# Tuning a minibinder against Kelch-like protein 10

The target is Kelch-like protein 10 from Ictaluridae, possibly a single domain of it: MNYHSYSNQLCDTIIEVEGTHFHAHKSVLCELSPYFSALFTRWSSPGQFMYTVPGVTPNIMKSIIQYGYSQQITITQTNVKAVLEAAYYLLVEDIVHLCHQFLVKRLCPKNCTEILRLATAHSWHELRDRASLMVKQSQIYCQLRSNSRGLGDRSGRRRQTPYTLRHSSSN

The starting binder is: MALKVKRKPDADNDYTRLDLYRTRSDDGNEDNDTVTLTFFKKDDDDSFPESFTYPLSQVEFILEHRGFEII

Computed backbone of the complex, before any changes:
Amino acid sequence: MNYHSYSNQLCDTIIEVEGTHFHAHKSVLCELSPYFSALFTRWSSPGQFMYTVPGVTPNIMKSIIQYGYSQQITITQTNVKAVLEAAYYLLVEDIVHLCHQFLVKRLCPKNCTEILRLATAHSWHELRDRASLMVKQSQIYCQLRSNSRGLGDRSGRRRQTPYTLRHSSSN
Amino acid sequence: MALKVKRKPDADNDYTRLDLYRTRSDDGNEDNDTVTLTFFKKDDDDSFPESFTYPLSQVEFILEHRGFEII
Repeated sequence: MNYHSYSNQLCDTIIEVEGTHFHAHKSVLCELSPYFSALFTRWSSPGQFMYTVPGVTPNIMKSIIQYGYSQQITITQTNVKAVLEAAYYLLVEDIVHLCHQFLVKRLCPKNCTEILRLATAHSWHELRDRASLMVKQSQIYCQLRSNSRGLGDRSGRRRQTPYTLRHSSSN
Repeated sequence: MALKVKRKPDADNDYTRLDLYRTRSDDGNEDNDTVTLTFFKKDDDDSFPESFTYPLSQVEFILEHRGFEII
């Protein structure tokens, strides 16, 4: 039998995000992600109670913390990208997986370019291949309708700068 | 100083390149510097990478988690 009596009186930490404070239990957050384990052990001072987390917004952090307690998170078309990016940032693999499943179910011509980008970034090879095919099919359809050259999709982003790591401000 | 990294030989990922860009804090305190990490999956230019910015102190841990090591 599981009993979960998590009250504010029993909380042992505060997560601070952009001025918003979330009272929580370190044990819950450590099970949620190794990011929090490192935050409380490797990146902390003795006796530290409040921890500032950059790189995520308060509303998304609230949802991620609530997932740690309830194992439930609402993923929608409007929030999936933001939830995925925050979960990836915080090393919350459970939520990354849930976002993956959501995107697999929602792949369509309207969103295939964005899904291609996300699937490539996250090594979701099957989803990437399916999205890539949809992008190419859309390009073929556009060219046939234009009856002219020149509307082909060119992913004309320059090659990423081919540098190894540089600290631009080290000097 | 520059951070040099390489992909771990047994990493369970298909990252092909990592760009690290360090941003100095306005106050000149190196402890407040951040690093923007960009992870790439292919060698050609049709990749669509995502970037993430972490405090400098967290970067080694994040890199190790993502299958890279500092050399």

All structures and effects on binding here are computed predictions, not measurements.

## 1. R22Q and F61V

The R22Q and F61V pair seems to do nothing to predicted binding, so the starting design remains the baseline. Phe61, on the binder's helix, rests against target Pro34, Ala38, Arg42, Trp43 and Leu91. The smaller valine gives up Pro34 and Leu91 as the binder shifts, and the remaining contacts apparently suffice. Binder position 22 has no lasting contact with the target.

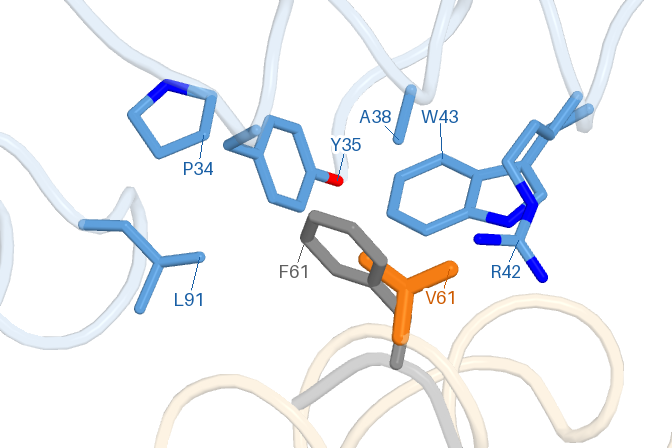
F61V, with the old side chain in gray, the new one in orange, and target residues including Pro34, Ala38, Trp43 and Leu91 in blue. These views use one predicted model apiece and draw its polar contacts as dashes; the description keeps to bonds found in a majority of the models.

## 2. D44N and F61I

The variant with D44N and F61I is predicted to engage the target about as strongly as the baseline, and is not kept. Like valine, isoleucine holds on to target Ala38, Arg42 and Trp43. The binder moves and its His65 reaches target Pro34, perhaps offsetting the lost ring. Binder loop position 44 stays out of the interface.

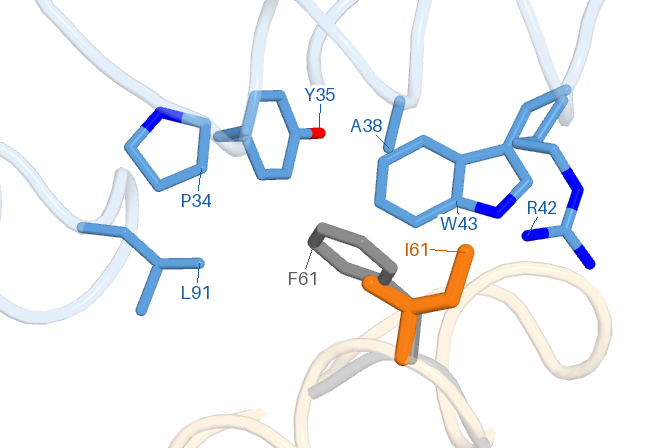
F61I beside target Pro34, Tyr35, Ala38, Arg42, Trp43 and Leu91.

## 3. M1N, R24Y and Q58N

Once M1N, R24Y and Q58N are in the sequence, predicted affinity is essentially unchanged, and the baseline stands. Only Gln58, on the binder's helix, is an interface residue. The shorter asparagine keeps its hydrogen bond to target Tyr35 and its packing against Trp43 as the binder repositions. Packing against Tyr35 is lost, with no evident cost.

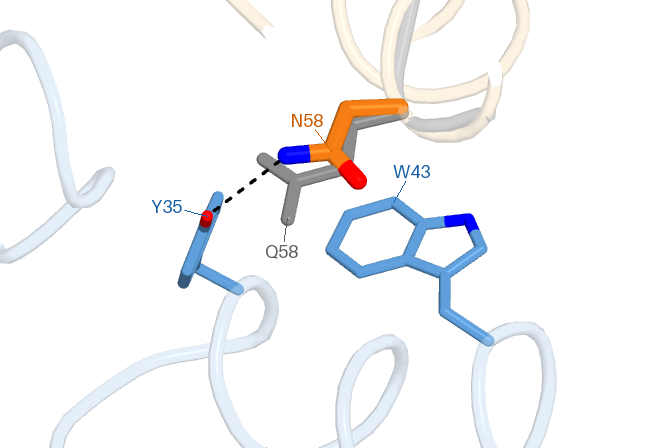
Q58N near target Tyr35 and Trp43, with the old binder superimposed on the new pose.

## 4. R22L, T23M and Y54F

With R22L, T23M and Y54F, the modelled association deteriorates sharply, and the mutations are discarded. In the baseline, binder Tyr54 lies against target Tyr35 and Tyr89 and hydrogen-bonds to the Tyr89 backbone. Phenylalanine lacks the hydroxyl for that bond, which may explain the loss. However, the variant cannot be placed reliably on the target, and the other mutations, in the binder's second strand, could instead disturb its fold.

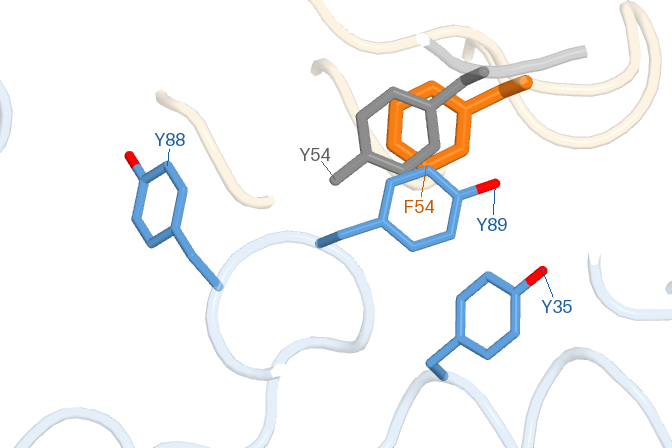
Y54F with target Tyr35, Tyr88 and Tyr89.

## 5. D45G, F48Y and H65Y

Combining D45G, F48Y and H65Y seems to help predicted binding, and this variant becomes the baseline. On the binder's helix, His65 touches only target Leu91. In the shifted complex, Tyr65 also reaches Pro34 and hydrogen-bonds to Glu93. A longer aromatic side chain with a polar tip plausibly suits this nonpolar patch bordered by an acid, though its effect is not isolated. Binder Tyr48 keeps phenylalanine's contact with target Arg117, and position 45 makes none.

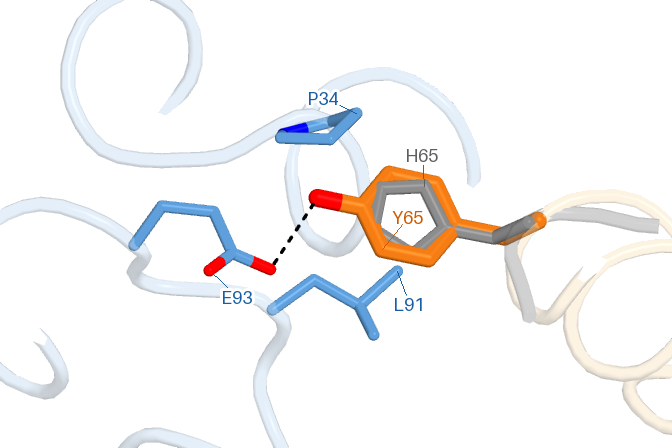
H65Y with target Pro34, Leu91 and Glu93.

## 6. Y48M, Q58N and R66Y

The variant carrying Y48M, Q58N and R66Y is predicted to engage the target far less strongly than the baseline, and is dropped. No trustworthy arrangement of the complex emerges, leaving only the old contacts as clues. The binder's helical Arg66 packs against and hydrogen-bonds to target Tyr88, and forms a salt bridge with Glu93 that tyrosine cannot replace. Since Q58N is tolerated in variant 3, suspicion falls on R66Y or the loss of the binder's Tyr48 ring.

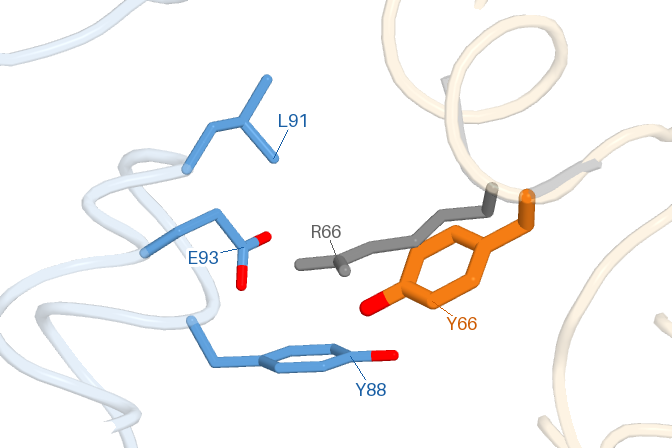
R66Y near target Tyr88, Leu91 and Glu93, with the variant superimposed on the earlier design's pose.

## 7. K42E, S47E and S57P

Once K42E, S47E and S57P are in place, affinity is expected to be higher, and all three join the baseline. Binder Pro57 retains serine's backbone hydrogen bond to target Trp43, and neither glutamate makes a stable contact. Elsewhere, binder Asp43 gains a salt bridge to target Arg128. Proline might stiffen the start of the helix, but the mutated residues' contacts do not explain the gain.

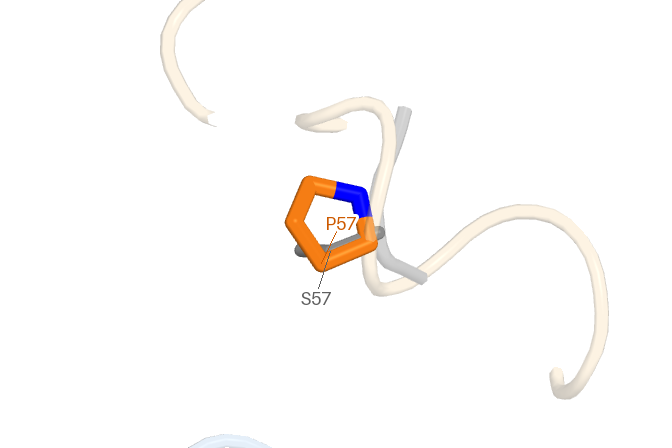
S57P, with no target residue near enough to be drawn.

## 8. D14G, E47N and I62V

With D14G, E47N and I62V, the predicted association weakens, so the baseline is retained. Glycine removes the hydrogen bond from binder loop residue Asp14 to target Ser123, while the shorter Val62 on the helix no longer reaches target Leu91. Binder Asn47 only grazes target Arg117. Binder Tyr48 also loses target Thr120, although Tyr65 gains packing against Glu93. Any of these losses could contribute.

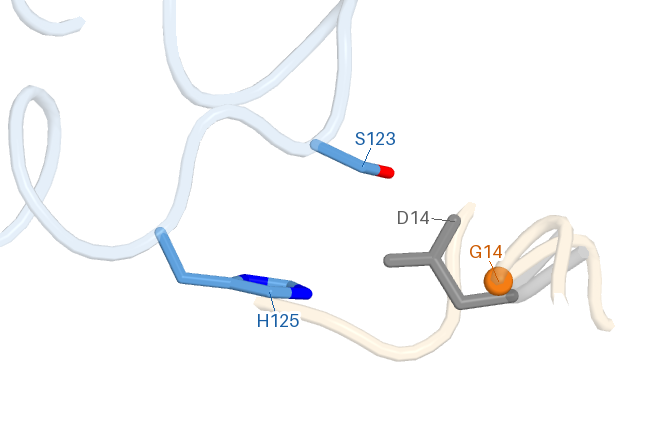
D14G beside target Ser123 and His125.

## 9. Q58Y, F61Y and Y65V

Together, Q58Y, F61Y and Y65V seem to hurt predicted binding badly, and none is kept. Binder Tyr58 still lies against target Tyr35 and Trp43 but lacks glutamine's hydrogen bond. Tyr61 loses target Leu91, and Val65 keeps Leu91 while giving up Pro34 and Glu93. The binder shifts, separating its Tyr54 from target Tyr35. Redistributing bulk along the helix probably spoils the fit of this whole face.

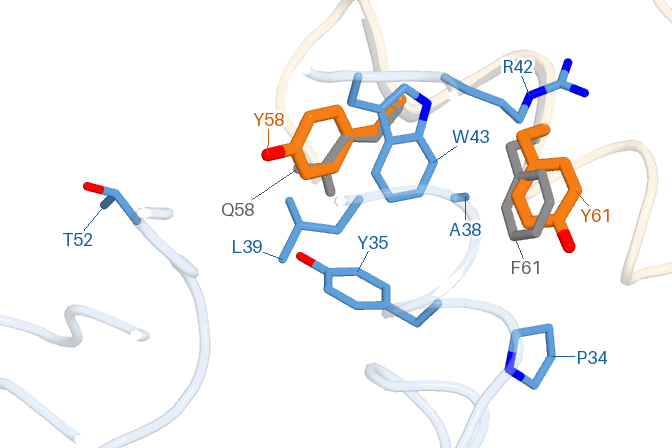
F61Y and Q58Y near target Pro34, Tyr35, Arg42 and Trp43, with the old binder superimposed on the new pose.

## 10. Y15W, Y65V and R66Y

The variant with Y15W, Y65V and R66Y engages the target far less strongly in the prediction, and is set aside. Binder Tyr15 and Arg66 both hydrogen-bond to target Tyr88, whereas their replacements settle against Ala121 and Leu91, respectively. Val65 again forfeits target Pro34 and Glu93, and binder Phe61 and Ile62 lose Leu91. A new salt bridge from binder Glu64 to target Arg42 evidently does not compensate. Y65V and R66Y each recur in large losses, though neither is tested alone.

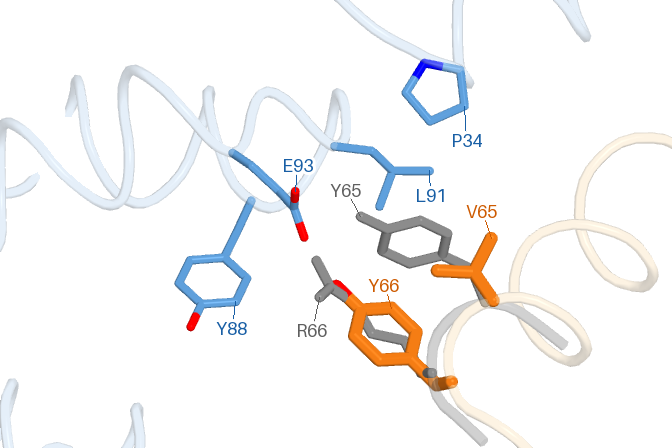
R66Y and Y65V with target Pro34, Tyr88, Leu91 and Glu93.

## 11. K41V and E50L

Once K41V and E50L are introduced, computed affinity is higher, making this the new baseline. On the binder's fourth strand, Glu50 touches target Ala121 but sits near the similarly charged Glu85. Leucine removes that likely repulsion and nestles against Tyr88, Ala121 and His122. On the third strand, Val41 keeps lysine's packing against target Thr120 and Ala121 without its hydrogen bonds. Binder Asp14 gains bonds to target Ser123 and His125, while the Asp43 salt bridge disappears. The pair suggests that this patch prefers compact nonpolar side chains.

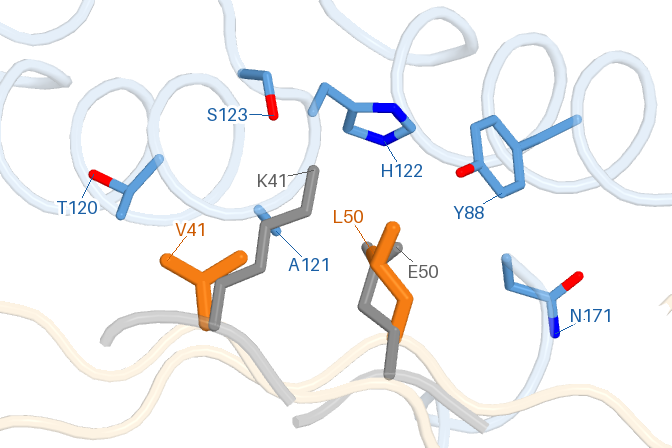
K41V and E50L near target Tyr88, Thr120, Ala121, His122 and Ser123.

## 12. D46I and Q58E

With D46I and Q58E, the modelled association seems to hold, and the baseline stays. Glutamate is nearly the same shape as glutamine, and binder Glu58 preserves both the hydrogen bond to target Tyr35 and the packing against Tyr35 and Trp43. Binder position 46 has no persistent contact in either form.

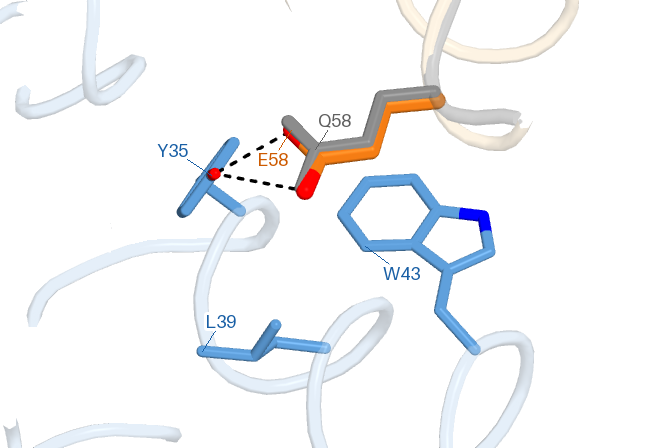
Q58E with target Tyr35, Leu39 and Trp43.

## 13. E30P, Q58E and E60D

The combination of E30P, Q58E and E60D seems to make no difference to predicted binding and is not adopted. Binder Glu58 again reproduces glutamine's contacts, suggesting that a negative charge is acceptable there. The binder's loop position 30 stays off the target, and its helical Asp60 merely brushes target Arg42.

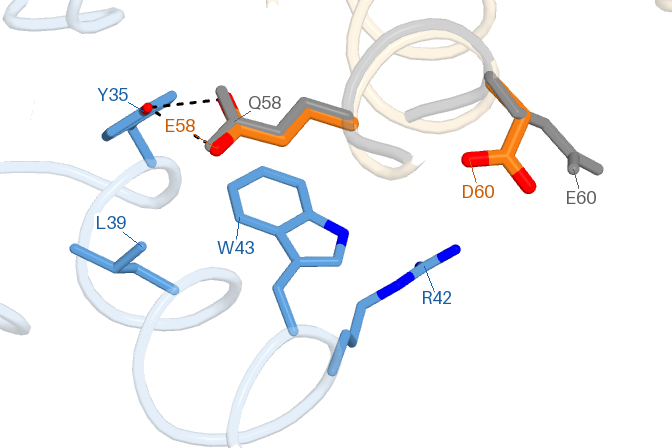
Q58E and E60D with target Tyr35, Leu39, Arg42 and Trp43.

## 14. F40V, Y48F and R66E

The variant with F40V, Y48F and R66E is expected to engage the target about as strongly as the baseline, which remains in place. Binder Phe48 covers target Arg117, Thr120 and Ala121 just as tyrosine does, so the hydroxyl looks dispensable. Binder Glu66 loses the bridge to target Glu93 and the bond to Tyr88's backbone, yet still packs against and hydrogen-bonds to Tyr88. Holding that tyrosine may matter more than positive charge. Binder position 40 is outside the interface.

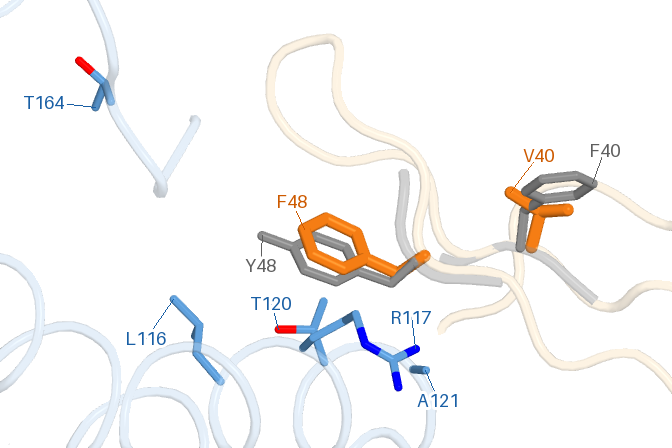
Y48F and F40V with target residues including Arg117, Thr120 and Ala121.

## 15. D14L, V41W and I62S

Once D14L, V41W and I62S are in the sequence, predicted affinity is much lower, and the variant is rejected. Binder Leu14 trades hydrogen bonds to target Ser123 and His125 for packing alone. Bulky Trp41 reaches target Arg128 but leaves Ala121, and Ser62 loses Leu91. As the binder moves, its Tyr48, Leu50 and Tyr54 part from target Ala121, His122 and Tyr35, respectively. The tryptophan may wedge the surfaces apart, but the three effects cannot be separated.

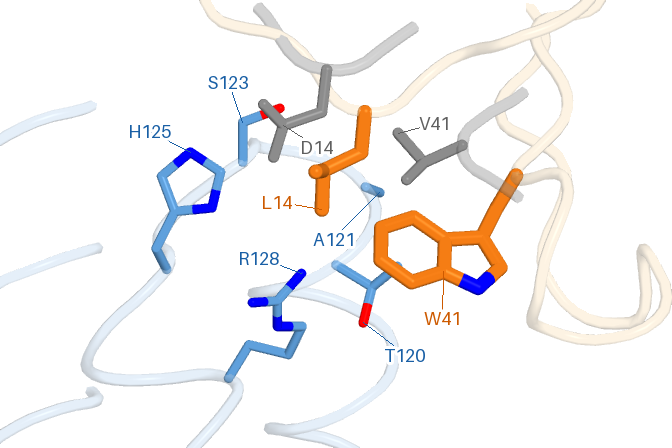
D14L and V41W with target Thr120, Ala121, Ser123, His125 and Arg128.

## The final design and what the target wants

The best design is variant 11, which carries K41V, K42E, D45G, S47E, F48Y, E50L, S57P and H65Y. Its interface is modelled with confidence, and its predicted binding is far better than the starting design's.

Its sequence is: MALKVKRKPDADNDYTRLDLYRTRSDDGNEDNDTVTLTFFVEDDGDEYPLSFTYPLPQVEFILEYRGFEII

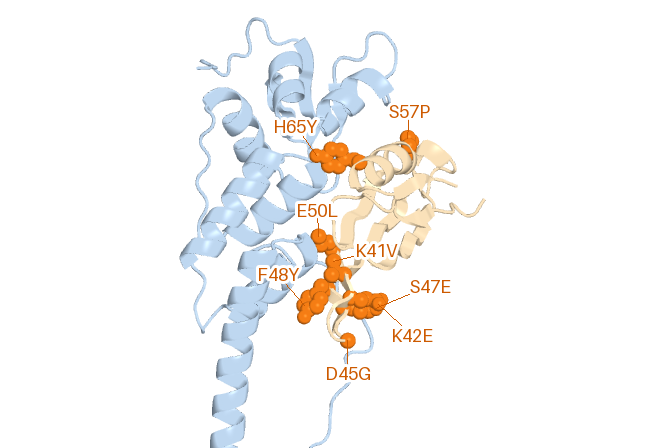
The final complex, with the target in pale blue, the binder in pale orange, and side chains that differ from the start as orange spheres.

The predictions favor a largely nonpolar face on the binder's strands. Compact Val41 and Leu50, with an aromatic ring at 48, surround target Ala121, while binder Phe52 and Tyr54 meet target Tyr88, Tyr89 and Tyr35. Hydrogen bonds accompany this packing: binder Asp14 to target Ser123 and His125, Tyr15 to Tyr88, and Thr53 and Tyr54 to Tyr89.

On the binder's helix, they favor Pro57, Ile62 against target Leu91, and Tyr65 spanning target Pro34, Leu91 and Glu93. Binder position 58 accepts glutamine, asparagine or glutamate as a partner for target Tyr35. Position 61 accepts phenylalanine or, in the starting design, valine or isoleucine. Position 66 can hold target Tyr88 with arginine or glutamate.

Because the mutations come in groups, the cautions are inferences. The predictions lean against an acid near target Glu85, and against binders that shrink position 62 or 65, put tyrosine at 58 or 66 or tryptophan at 41, or remove the hydrogen-bonding groups of Asp14 and Tyr54.